# Substitutions in a minibinder against a DUF3124 protein

A loop arginine stood out at the binding site of the target, a bacterial DUF3124 domain-containing protein, beside strands bearing leucine, phenylalanine and glutamine. An 80-residue minibinder met this surface with two helices. All structures and outcomes here were computed, and none was measured.

Target sequence: MNTGQIRTIPWALFFFIGFLYLASCQKILGTFTPVYYNIANNTNNQLSVFYAYNPHDGGQPYDSILTIEAGQKRTLVVQLFSYHYAENPESEDTLRLITQLLVFDSDSVVSQKNFRLTKYWKFSEYATKSELGLNIKSHDF

Starting binder: SHEEKREQNKKELKKTKILLKALEVMIKADEKMHKEALKNPNSEEAKKDIPMLDYLLQEQYINRDEYKAKIAELEAALAQ

Co-folded model of the target and the binder:
Amino acid sequence: MNTGQIRTIPWALFFFIGFLYLASCQKILGTFTPVYYNIANNTNNQLSVFYAYNPHDGGQPYDSILTIEAGQKRTLVVQLFSYHYAENPESEDTLRLITQLLVFDSDSVVSQKNFRLTKYWKFSEYATKSELGLNIKSHDF
Amino acid sequence: SHEEKREQNKKELKKTKILLKALEVMIKADEKMHKEALKNPNSEEAKKDIPMLDYLLQEQYINRDEYKAKIAELEAALAQ
């Protein structure tokens, strides 16, 4: 501690205890692992993906539309997790952060397959990132 | 401007109607899965699927009702 930082003992003690608590939380939060939610279009057609996203970090929820050309893979969202550098963050039966997911083919036909089910997503761990990959095939329409 | 807002509301109404129709298709597919699981509720697959589908369908019904309310709001705004 610097010799000049503690001027009022009651507040300084409160902030010091708060720093010790925050330092413990900071060890938990100090290393972030990006998790990429990727969708691969393994059909012969362009896909349109409507999604609603509720970020884990308290960011503003939003919805959007993502276009994926035939044979391409695109990232839906990237979520930072401080506790998941070695674990799949989607441990429930349905995705936590993607609250709506609707996939349309090039004729605006929606897939009846509920891609929010976690069983359709493959978790892969890499050195500096992780991936939750979804593979969409023509028979999903 | 009023004209710009009106055009934005028309676009949003069209989009929301498309999303509602798509959601209703998915709800019907999930309801069919739920009904099939209930035919053999003691199987290991059904024991997992039933509570999952109960939760998922309840969330989807909320989303459906929210889309319906948004459509009604936009239609009222465009009637003015």

Each design was made from, and compared with, the parent sequence, meaning the best found so far. Substituted residues always belong to the binder.

## Threonine in place of Tyr67

Tyr67, on the second helix, hydrogen-bonded to the target's Gln100. With threonine, predicted affinity decreased sharply. Threonine, probably too short to reach, made no lasting contact, and binder Ile18 also left the target's Phe104.

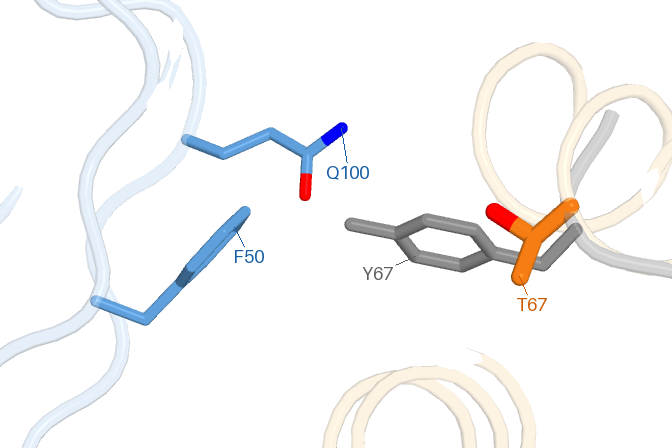
Threonine (orange) in place of Tyr67 (gray), with target Phe50 and Gln100 (blue). In every panel, a dashed line is a polar contact in that particular model; the text goes by what most predictions agree on, which may be fewer bonds.

## Asparagine in place of Leu23, lysine in place of Glu59

Leu23, on the first helix, had no stable contact, whereas Glu59, on the second, formed a salt bridge with the target's Arg116. Predicted binding was far weaker, and the complex could not be modelled reliably. Lysine facing arginine may have been repelled, although neither substitution was tested alone.

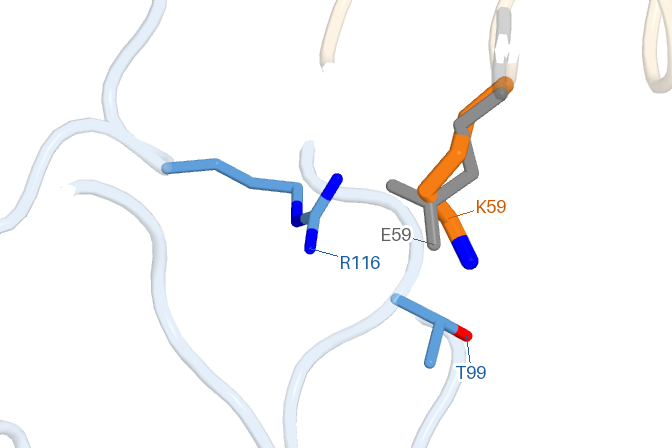
Lysine in place of Glu59, overlaid on the parent's pose, with target Thr99 and Arg116.

## Tyrosine in place of Ala29

Ala29, on the first helix, lay against the target's Gln112. Tyrosine brought a large predicted loss and left the binder's placement uncertain. A gap that suited a methyl group probably could not hold a ring.

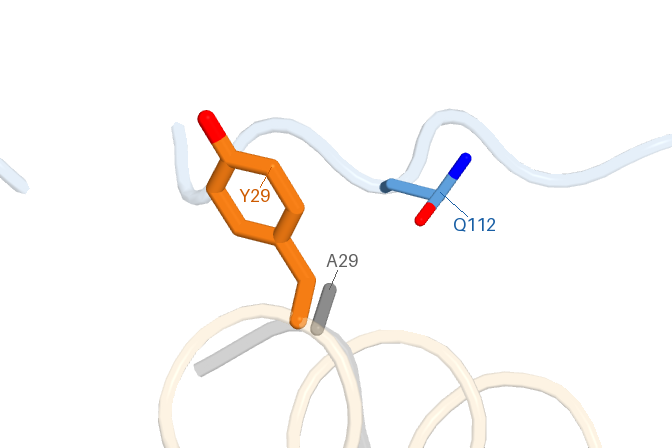
Tyrosine in place of Ala29, with target Gln112.

## Lysine in place of Met52, tyrosine in place of Glu59

Met52, on the second helix, rested on the target's Asp93 and Leu117, while Glu59 paired with its Arg116. The design was predicted to bind much more weakly, with no dependable binding geometry. Losing the salt bridge or bringing a charge near the leucine could each have contributed.

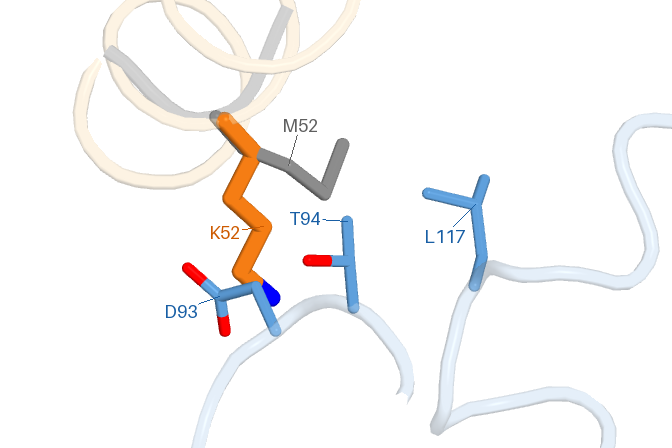
Lysine in place of Met52, overlaid on the parent's pose, with target Asp93, Thr94 and Leu117.

## Glutamate in place of Met52, phenylalanine in place of Tyr67

These substitutions replaced the methionine beside the target's Asp93 and Leu117 and the tyrosine bonded to its Gln100. The predicted effect was strongly negative. Glu52 sat close to the like-charged Asp93, and Phe67 touched the target's Phe50 and Gln100 without a hydrogen bond. Either repulsion or the missing hydroxyl could account for the result.

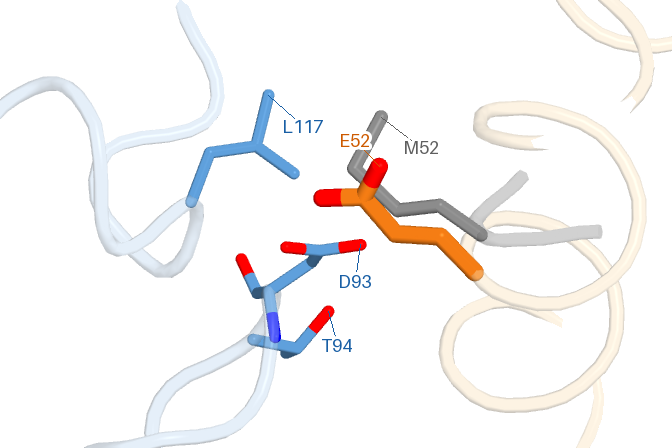
Glutamate in place of Met52, with target Asp93, Thr94 and Leu117.

## Lysine in place of Tyr55

Tyr55, on the second helix, only grazed the target's Thr94. Predicted affinity increased with lysine, and this design became the parent sequence. Lys55 held no persistent contact, so the cause was unclear, though its charge may have suited the target's acidic Glu92 and Asp93.

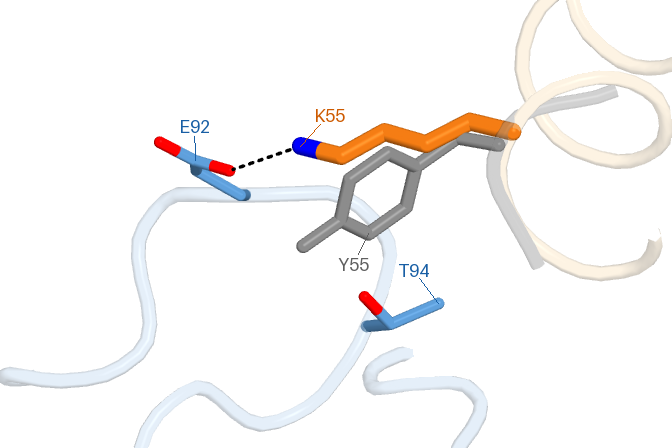
Lysine in place of Tyr55, with target Glu92 and Thr94.

## Leucine in place of Met26

Met26, on the first helix, contacted the target's Leu102 and Asn114. The leucine design was predicted to bind more tightly and was carried forward. Leu26 lay against the target's Gln112 and Asn114, and binder Gln60 gained a hydrogen bond to Asn114. The shorter, branched side chain perhaps let both helices settle around this loop.

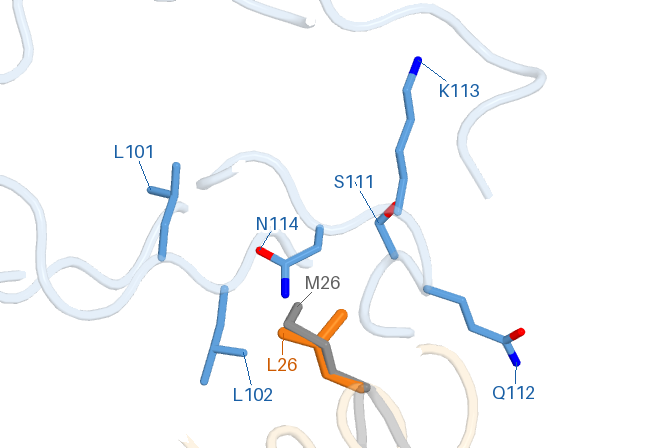
Leucine in place of Met26, with target Leu102, Gln112, Asn114 and their neighbours.

## Methionine in place of Asn63

Binder Asn63, on the second helix, leaned on the target's Gln100. Predicted binding was weaker with methionine, which only brushed Gln100, and binder Gln60 lost its bond to the target's Asn114. A compact amide apparently fitted this polar spot better.

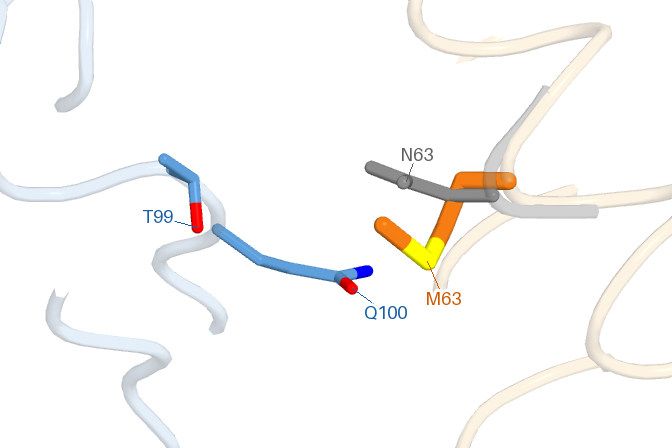
Methionine in place of Asn63, with target Thr99 and Gln100.

## Tyrosine in place of Leu19, leucine in place of Glu59

Leu19, on the first helix, made a hydrophobic contact with the target's Phe50, and Glu59 paired with its Arg116. A large predicted loss followed, with no trustworthy model of the complex. Tyrosine may have crowded Phe50, and leucine could not form the salt bridge, but their effects were inseparable.

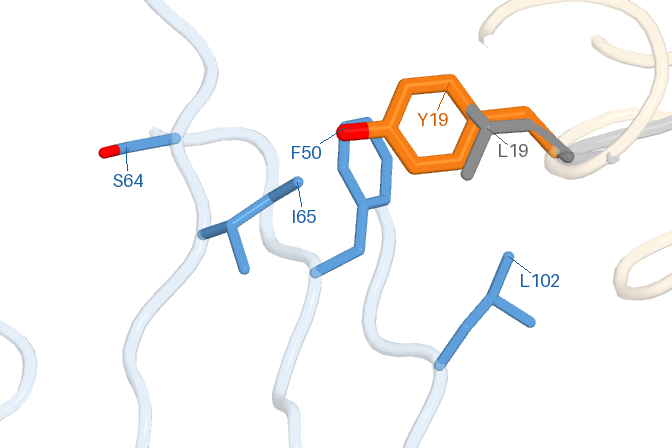
Tyrosine in place of Leu19, overlaid on the parent's pose, with target Phe50, Ser64, Ile65 and Leu102.

## Histidine in place of Lys15, tyrosine in place of Gln60

Lys15, on the first helix, formed a salt bridge with the target's Asp63, and Gln60, on the second, hydrogen-bonded to its Asn114. Predicted affinity decreased greatly. Tyr60 kept a bond to Asn114, but His15 had no regular partner. The lost ion pair was a plausible cause, as was the bulk of tyrosine.

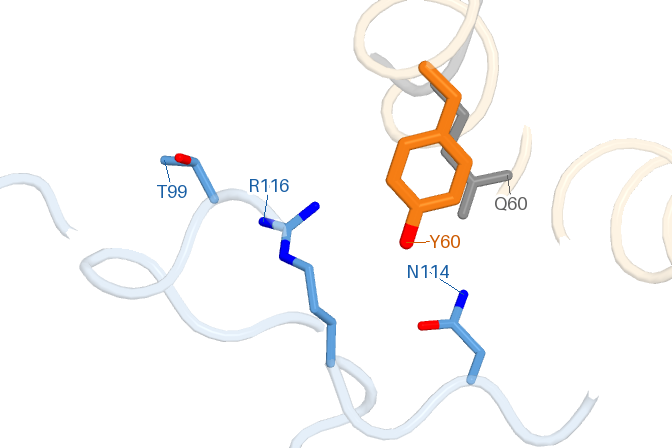
Tyrosine in place of Gln60, with target Thr99, Asn114 and Arg116.

## Methionine in place of Ile18, phenylalanine in place of Leu26

Ile18, on the first helix, touched the target's Phe104, and Leu26 its Gln112 and Asn114. The design was predicted to bind far more weakly, and its position on the target was unresolved. Phenylalanine may have overfilled the space that held leucine or methionine, though Met18 could share responsibility.

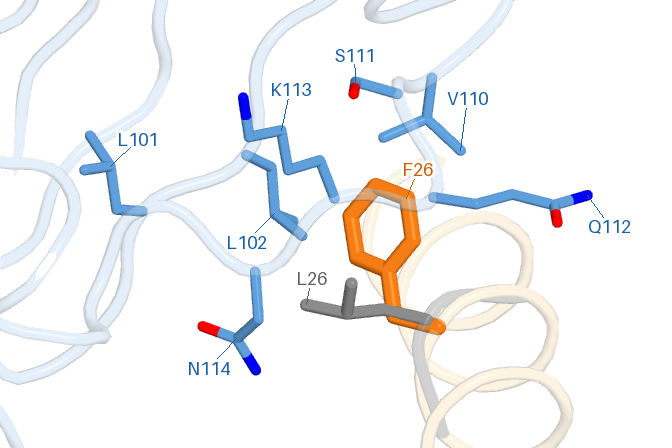
Phenylalanine in place of Leu26, overlaid on the parent's pose, with target Leu102, Gln112, Asn114 and their neighbours.

## Alanine in place of Glu7

Glu7, early in the first helix, had no enduring contact with the target. Predicted binding was essentially unchanged, and the parent sequence was retained. Alanine made no contact either, as expected away from the interface.

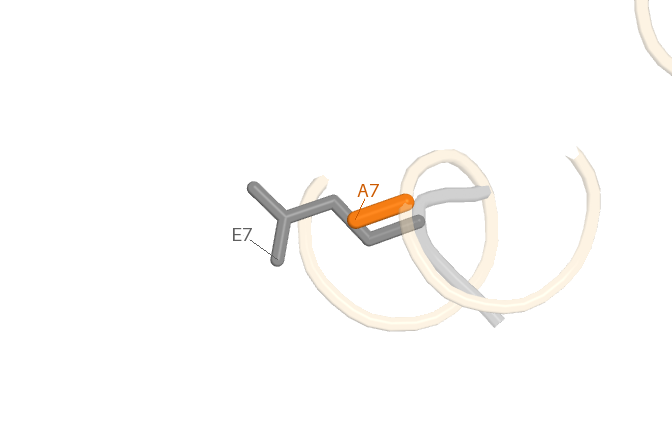
Alanine in place of Glu7, with no target residue close enough to draw.

## Histidine in place of Leu23, alanine in place of Met52

Leu23 by now skimmed the target's Leu102, while Met52 still rested on its Asp93 and Leu117. The pair gave a predicted gain and became the parent sequence. His23 hydrogen-bonded to the target's Gln100 and lay against Leu102, whereas Ala52 made only faint contact.

Elsewhere, binder Ala22, Met33 and Glu45 reached the target's Leu102, Leu117 and Lys119, respectively, although binder Gln60 lost its hydrogen bond. Histidine's polar ring may have suited the mixed surface, and alanine may have allowed a closer approach, but neither could be credited alone.

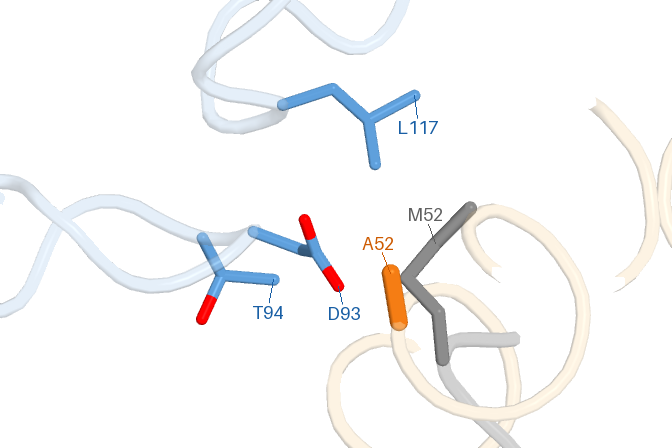
Alanine in place of Met52, with target Asp93, Thr94 and Leu117.

## Aspartate in place of Glu45

Glu45, on the second helix, formed a salt bridge with the target's Lys119. The predicted effect was neutral, and glutamate stayed. The shorter aspartate lost the bridge, which therefore seemed to contribute little.

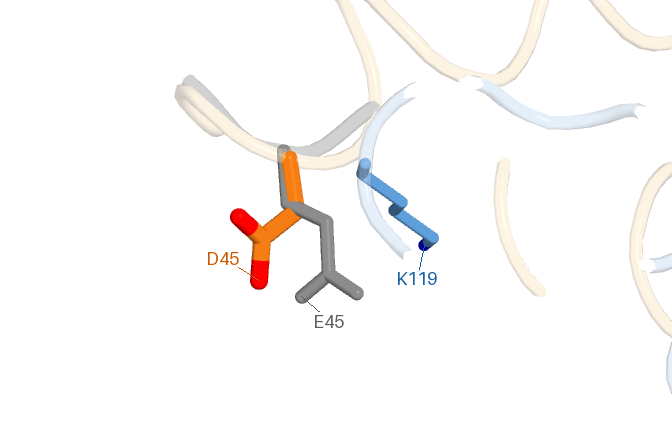
Aspartate in place of Glu45, with target Lys119.

## Phenylalanine in place of Leu56

Leu56, on the second helix, nestled among the target's Thr94, Arg116 and Leu117. Phenylalanine produced a large predicted loss. Its ring met the target's Asn114 and Arg116, while binder Leu26 and Asp30 lost Asn114 and binder Met33 lost Leu117. The added bulk probably displaced the first helix.

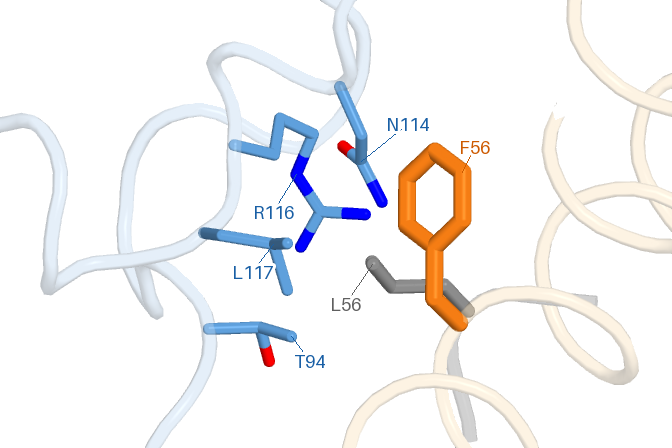
Phenylalanine in place of Leu56, with target Thr94, Asn114, Arg116 and Leu117.

## Tyrosine in place of Asp30

Asp30, on the first helix, hydrogen-bonded to the target's Asn114. Predicted binding was much weaker with tyrosine. Tyr30 bonded instead to the backbone of the target's Gln112, and binder Ala22, His23 and Leu26 all lost contacts, suggesting that the ring had shifted the helix.

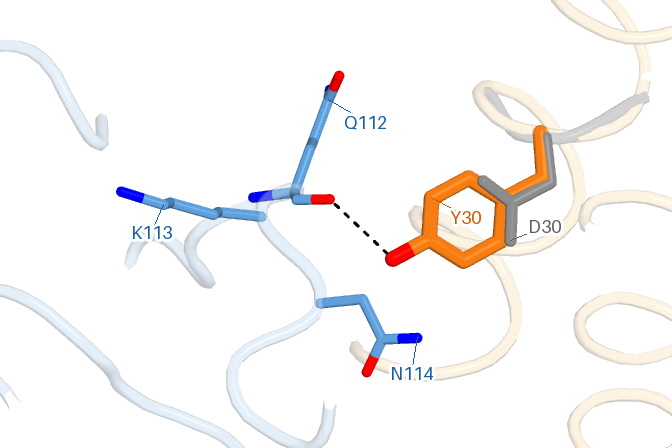
Tyrosine in place of Asp30, with the parent overlaid on the new pose and target Gln112, Lys113 and Asn114 shown.

## The resulting binder

The best design carried His23, Leu26, Ala52 and Lys55, and was predicted to bind far more tightly than the starting binder. In its confidently modelled interface, Lys55 formed a salt bridge with the target's Glu92 and a hydrogen bond to its Thr94.

Final binder: SHEEKREQNKKELKKTKILLKAHEVLIKADEKMHKEALKNPNSEEAKKDIPALDKLLQEQYINRDEYKAKIAELEAALAQ

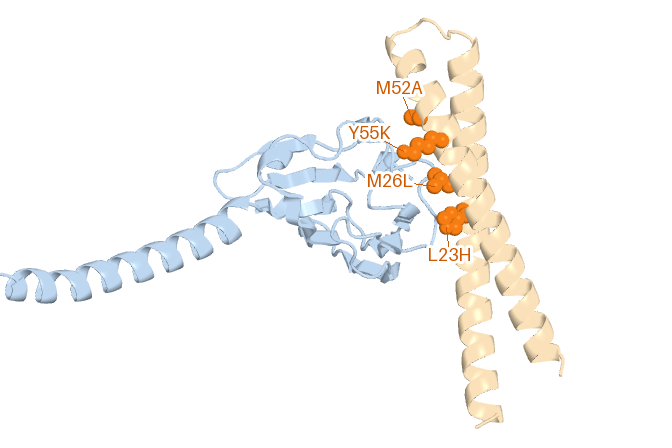
The final complex, with the target pale blue, the binder pale orange and the substituted side chains as orange spheres.

## What the target wants from a binder

On the binder's first helix, the predictions favored a small residue at 29 against the target's Gln112, with leucine at 26 and aspartate at 30 beside its Asn114. Binder Leu19, Ala22 and Val25 covered the target's Phe50, Leu102, Phe104 and Val110. The target's Gln100 was best served by polar partners: binder Tyr67, Asn63 and His23, the last introduced together with Ala52.

On the second helix, the predictions favored leucine at 56, lysine at 55 near the target's acidic loop, and glutamate at 59 facing its Arg116, although Glu59 was never replaced alone. Binder positions 7 and 45 tolerated the changes tried.

The clearest things to avoid were aromatic rings at binder positions 29, 30 and 56 and a short side chain at 67. Paired substitutions also argued, less firmly, against a charge at 52, the loss of Lys15 and rings at 19, 26 or 60.